# Design review: an antibody Fv against a Sphaerotilaceae N-acetyltransferase

Target, an N-acetyltransferase from Sphaerotilaceae: MNPPVQHNPDQNRFECSLQGALALCQYRRRDGGVDFVHTEVPEALSGQGVAAAMVRQALEWARSEGLSVRPLCSYVASYMRRHPETQDLLERGA

Starting Fv, numbered sequentially along each chain: VH: QVQLVQSGAEVKKPGSSVKVSCKASGGSLSNYGVSWVRQAPGQGLEWMGGIDPIDGETNYAQKFQGRVTITADESTSTAYMELSSLRSEDTAVYYCARLLDKDYSSNALAVWGQGTMVTVSS VL: QSVLTQPPSVSGAPGQRVTISCTGGNSNSGKVLIFHWYQQLPGAAPKLLIYGLDERASGVPDRFSGSQSGTSASLAITGLQADDEADYYCQSEEVIKGLNFFGGGTQLTVL

The two are predicted to dock like this:
């Protein structure tokens, strides 16, 4: 079962509301880019692939919007390191 | 408030090894990740390596690759750094540091141990 | 190898503004540099000041601020006080290899 990830643009986050708990992947939009600043999965939702599902959809959204990515949160940084196909999204210096 | 308490100062001979411990108190190391940073007398900070908070993989600065081993024991909330083949230039204060939080907000080194002086002399 | 360059020293009078630069050497393609800043008072362990480019750590006054442009970062301190006299280090993360490195440090003197 795929976690039910939703994009909440009003709060600048991707989220998963499941079993009465909320997981989130928070971002901050910049001109032509996006910073992923925080990823949080409550213990009640741990082990269900929720963080990976949120980050996968967040990066696909960034690609569809033509945004470069700065992975300020450690989960998104680790995800992109483990998934080389996402690395073209990384904001290069300057 | 979490505190990182490190093992005491050590005097070592060249060619030997040292193992420094770093115990979390008032909190945990679980899912936070740990880095080790050293500072030779009168010198700057030098990152040695750390444990990734997400996958538990260790990464080492190239300068220390092959000589340093970083481990953690979750049951005792203690991280360890072992440096082998010691030389006089390894004389330094060795710090452990924990990342900012367990919720993956940053890889910044938010909580630091008090430091462990390791002196390498013949 | 990536090198973070900081000025060895800066100085300012009480109440003034100082800026400490941190310039990354160009990394090969695919490197992303994310900067953090630390204060080290004499005889103490370092203390986190700024993380994630521009976020202040808990308890850090708003006269400390960080910014980044490309491969360079800057720490600004306004309203300079005598107890700001310390060493300041930038740290960067290299995302693809999971490596970190520190700048050489900047000694701030308050005159």

The structures and binding outcomes here are all predictions, with no experimental measurement behind them.

## The heavy-chain CDR3 and light-chain CDR2 loops

If we introduce heavy-chain D103K and Y104H, predicted binding holds about steady. Lys103 turns a like-charge approach to target Glu40 into a salt bridge, but His104 loses the tyrosine's packing on target Thr39 and Tyr75 and its backbone hydrogen bond with Ser74. The effects may cancel, and neither replacement is kept.

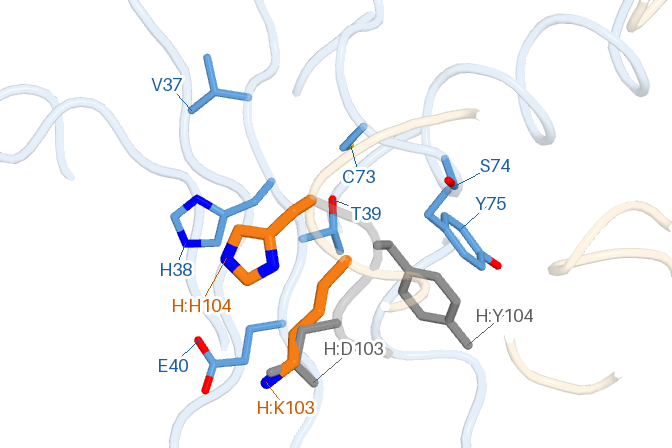
Heavy-chain D103K and Y104H, with old side chains gray, new ones orange and target residues, including Thr39, Glu40 and Tyr75, blue. Each close-up shows one of several predicted models, with close polar atoms joined by dashes; the description keeps to bonds found in a majority of the models.

What light-chain L53I does is boost predicted binding, making this the best design so far. Both side chains rest against target Arg70 and Leu72, while light-chain Ile34 gains contact with target Pro71. Isoleucine branches closer to the backbone, which may fit this patch better.

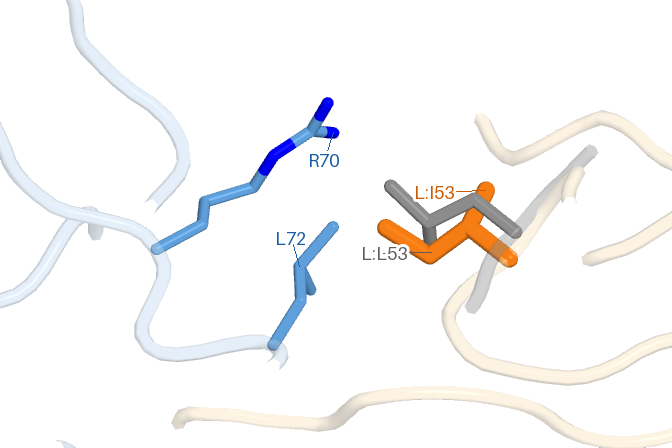
Light-chain L53I beside target Arg70 and Leu72.

The effect of heavy-chain S105G and N107D with light-chain D54G on predicted binding is strongly negative. Beforehand, Ser105 hydrogen-bonds to target His38, Asn107 lies against target Ser74, and Asp54 forms a salt bridge with target Arg28. The variant cannot be placed reliably on the target, so its new contacts are unknown, and no single replacement can be blamed.

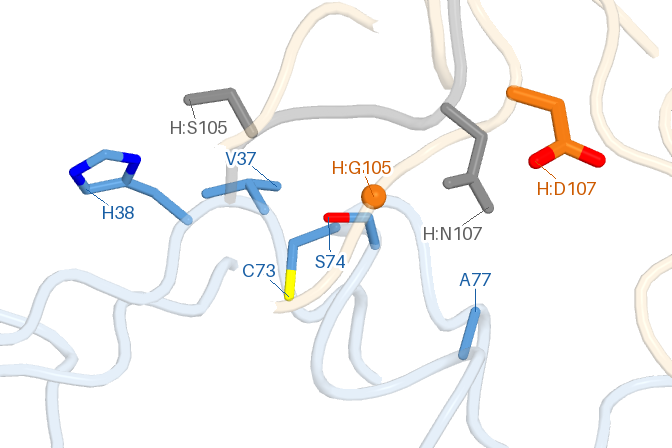
Heavy-chain S105G and N107D, laid onto the earlier design's pose near target His38 and Ser74.

With heavy-chain D52I in CDR2 and S105V in CDR3, the binder's modelled hold loosens sharply. The nonpolar side chains can reproduce neither Asp52's salt bridge with target Arg81 nor Ser105's hydrogen bond to target His38. Either replacement could be responsible, and no dependable pose emerges.

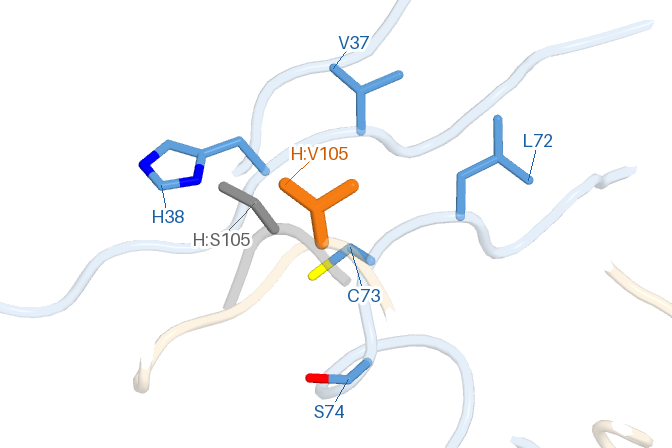
Heavy-chain S105V near target Val37, His38 and Leu72.

Against the best design so far, the light-chain G52E variant loses heavily on predicted affinity. Gly52 only grazes target Arg28 and Leu72, and the variant has no trustworthy pose. There may be too little room for glutamate, or the loop may need glycine's flexibility. L53I remains the only replacement carried forward.

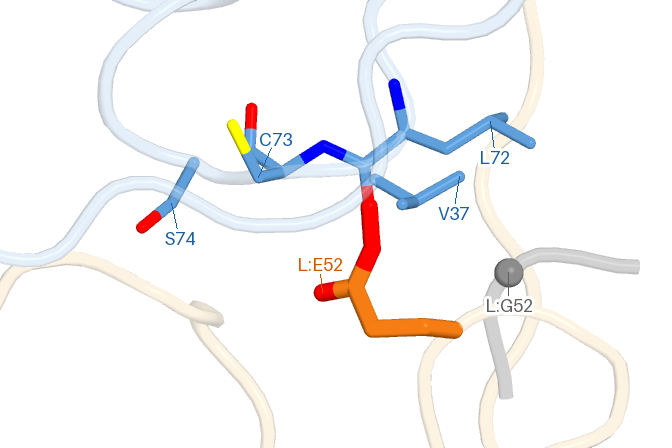
Light-chain G52E near target Val37, Leu72 and Cys73.

## The target surface from Pro71 to Arg81

Here is the prediction for light-chain I34G in CDR1: binding is down. Isoleucine covers target Pro71 and Leu72, whereas glycine scarcely reaches Leu72. Light-chain Val32 and Ile53 also lose contact with target Leu90 and Arg70, respectively. New contacts, including a salt bridge from light-chain Glu93 to target Arg81, apparently fail to repay the lost packing, so Ile34 stays.

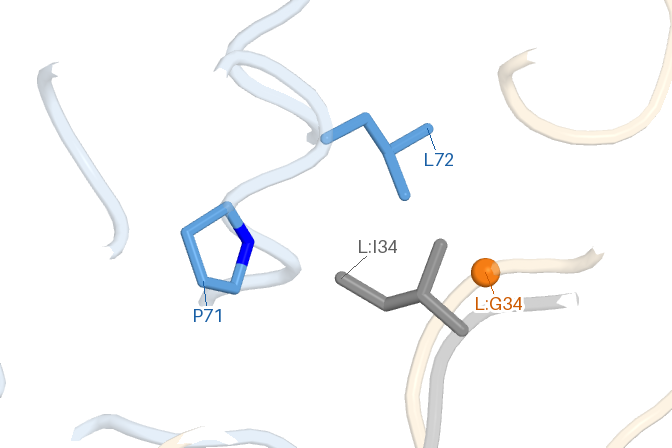
Light-chain I34G beside target Pro71 and Leu72.

If we introduce heavy-chain I54V and S105R, we see tighter predicted binding, and both are kept. Val54, in CDR2, retains isoleucine's contacts with target Tyr75 and Ser78. Arg105 lies against target His38, where serine made a hydrogen bond. That bond therefore seems dispensable, though the gain cannot be assigned to either replacement alone.

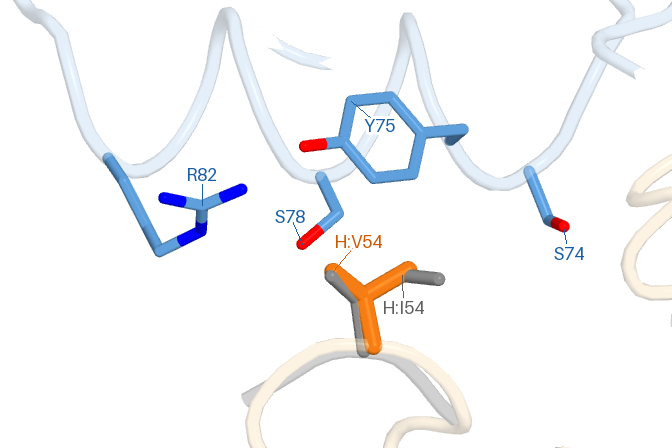
Heavy-chain I54V near target Ser74, Tyr75, Ser78 and Arg82.

What light-chain G98Q does in CDR3 is leave computed binding about as it was. Glutamine packs against and hydrogen-bonds to target Arg81, which glycine hardly reaches, and light-chain Gly30 gains a backbone bond with target Gly93. Lost contacts with target Arg82 and Pro71 may offset this. The variant is not adopted.

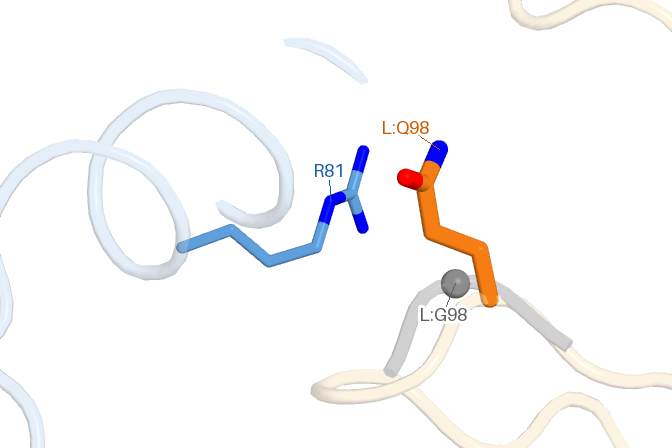
Light-chain G98Q beside target Arg81.

The effect of heavy-chain Y104W together with light-chain G98Q on predicted binding is positive, and both are carried forward. Trp104 keeps tyrosine's backbone bond with target Ser74 and its contact with Tyr75, and also meets Thr39. Gln98 again engages target Arg81. Since G98Q alone is about neutral, the larger aromatic ring probably drives the gain, perhaps with glutamine's help.

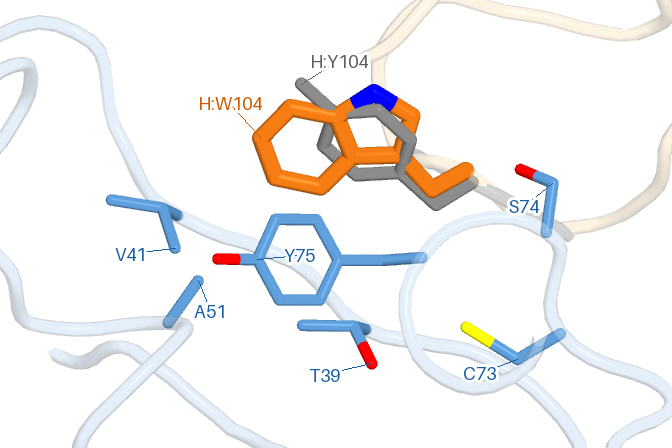
Heavy-chain Y104W among target Thr39, Val41, Ser74 and Tyr75.

## The target's C-terminal tail and the Ser74 patch

With heavy-chain K102E and light-chain G30R, the predicted hold loosens greatly, and neither is kept. Heavy-chain position 102 has no stable target contact before or after. In light-chain CDR1, Gly30 and Lys31 both form backbone bonds with target Gly93; these vanish, and Arg30 finds no lasting partner. Disturbed pairing with the tail is a plausible cause, although the charge reversal at 102 may contribute.

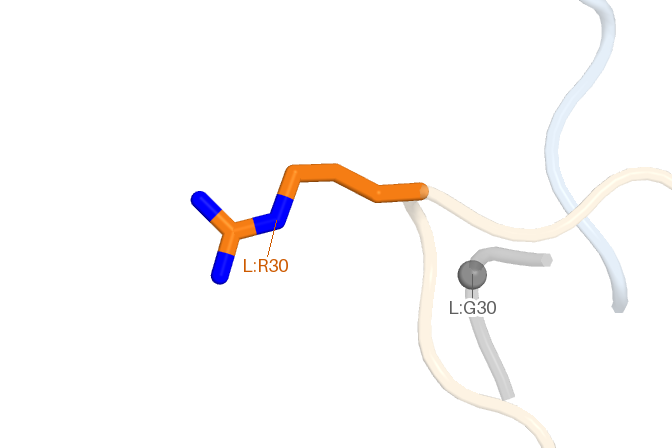
Light-chain G30R, with the old binder laid onto the new pose and no target residue close enough to draw.

Against the best design so far, the variant combining heavy-chain W104Y with light-chain G30R and I53L loses badly on computed affinity. Tyr104 lacks the backbone bond with target Ser74 here, and Leu53 loses target Arg70. Arg30 hydrogen-bonds to the backbone of target Asp88 and Leu90, but approaches the like-charged Arg92, and the Gly93 bonds disappear. All three replacements may share the cost, and none is retained.

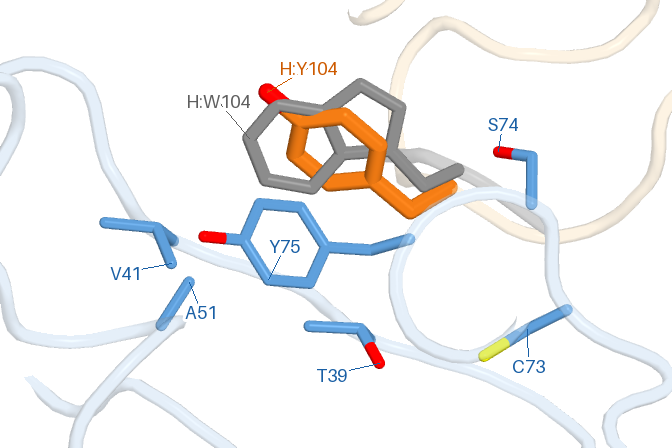
Heavy-chain W104Y among target Thr39, Val41, Ser74 and Tyr75.

The call for heavy-chain N107V is that predicted binding is down. Asparagine sits against target Ser74, which valine only brushes, and light-chain Gln98 loses its hydrogen bond to target Arg81. Heavy-chain Val54 picks up contact with Ser74, but a branched, nonpolar residue at 107 may suit the loop or this polar spot poorly. Asn107 stays.

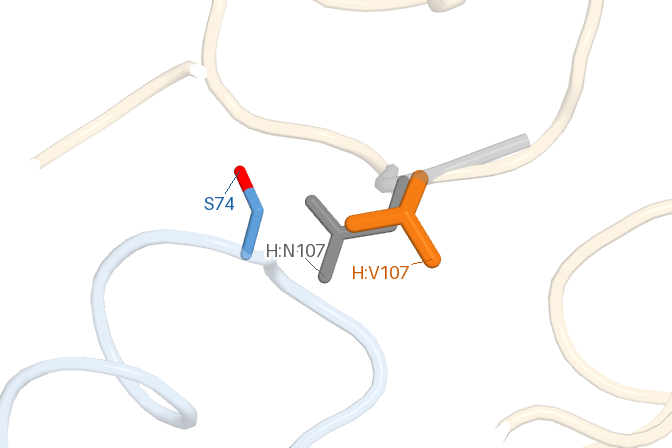
Heavy-chain N107V beside target Ser74.

If we introduce heavy-chain T58I, S106G and L109M, predicted binding tightens, and all three are kept. Positions 58 and 109 make no steady target contact in either form, and 106 only skims target Leu72 and Ser74 throughout. Heavy-chain Val54 and Trp104 gain packing on Ser74 as Asn107 loses it, and light-chain Gln98 loses its hydrogen bond to target Arg81. The loops may settle differently, but the contacts do not clearly explain the gain.

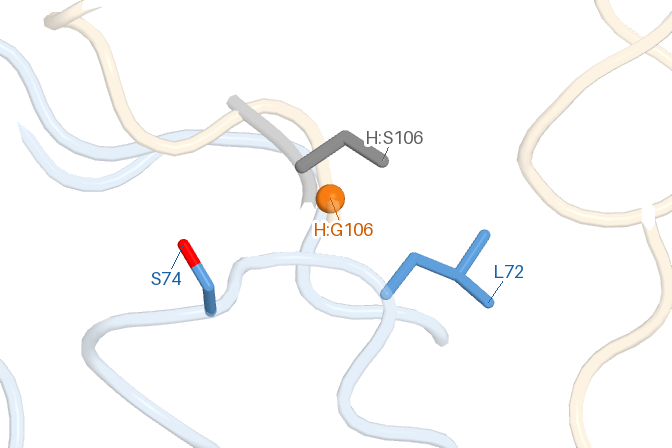
Heavy-chain S106G near target Leu72 and Ser74.

What heavy-chain V34L and light-chain G30R do together is reduce modelled binding, so both are dropped. Heavy-chain position 34, in CDR1, has no stable target contact with either side chain. Gly30's backbone bonds to target Arg92 and Gly93 give way to glancing contact from arginine, which makes G30R the likelier cause.

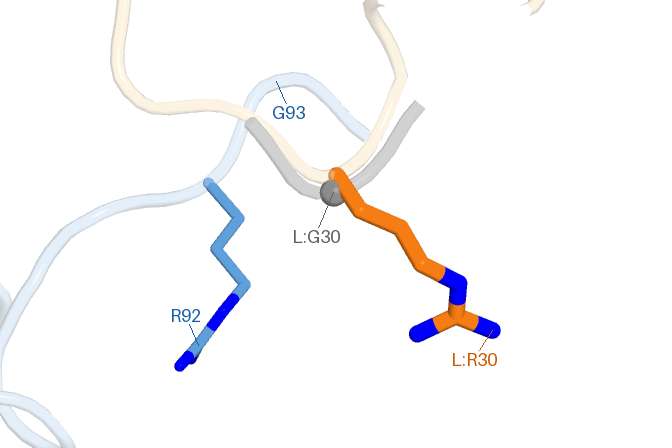
Light-chain G30R beside target Arg92 and Gly93.

The effect of light-chain G30R alone on predicted binding is negative. Arginine presses against target Arg92, bringing positive charges together, while the backbone bonds from light-chain Gly30 and Lys31 to the tail are lost. Every G30R variant loses position 30's bond with target Gly93, so disrupted backbone pairing is a more consistent explanation than repulsion. Gly30 stays.

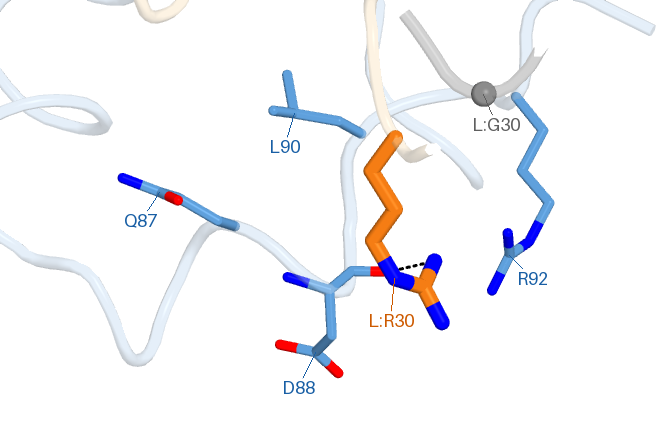
Light-chain G30R, with the old binder laid onto the new pose, near target Asp88, Leu90 and Arg92.

## The whole interface

The best design overall carries heavy-chain I54V, T58I, Y104W, S105R, S106G and L109M with light-chain L53I and G98Q. It is predicted to bind far better than the start, with a confidently modelled interface.

Its sequence: VH: QVQLVQSGAEVKKPGSSVKVSCKASGGSLSNYGVSWVRQAPGQGLEWMGGIDPVDGEINYAQKFQGRVTITADESTSTAYMELSSLRSEDTAVYYCARLLDKDWRGNAMAVWGQGTMVTVSS VL: QSVLTQPPSVSGAPGQRVTISCTGGNSNSGKVLIFHWYQQLPGAAPKLLIYGIDERASGVPDRFSGSQSGTSASLAITGLQADDEADYYCQSEEVIKQLNFFGGGTQLTVL

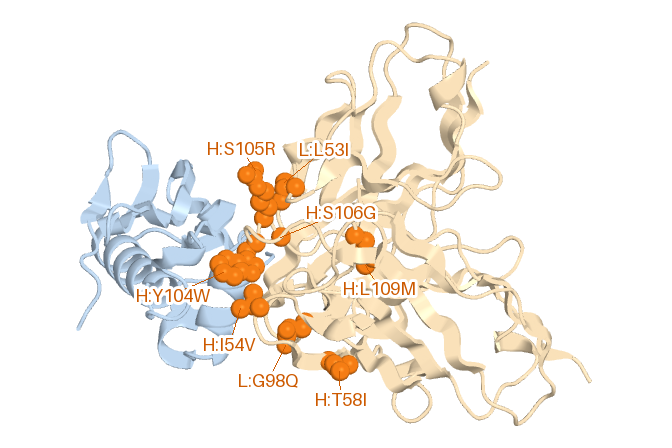
The final complex, with the target pale blue, the binder pale orange and side chains that differ from the start as orange spheres.

The predictions favor a large aromatic residue at heavy-chain 104, with tryptophan covering target Thr39, Ser74 and Tyr75. They also favor branched hydrophobic side chains at light-chain 34 and 53 around target Leu72. Heavy-chain Val54 against target Tyr75 and Ser78, and heavy-chain Arg105 against target His38, are supported only as a pair; heavy-chain Ile58, Gly106 and Met109 only as a group.

Acidic residues meet the target's arginines: heavy-chain Asp52 pairs with Arg81, and light-chain Asp54 and Glu55 with Arg28. These look worth preserving, although none is tested alone. At the tail, the models favor light-chain Gly30 for backbone pairing, with light-chain Val32 and Ile96 supplying nonpolar contact to target Leu90.

The predictions argue against arginine at light-chain 30, glycine at light-chain 34, glutamate at light-chain 52 and valine at heavy-chain 107. An added salt bridge or hydrogen bond need not raise predicted affinity when packing or backbone pairing is lost elsewhere.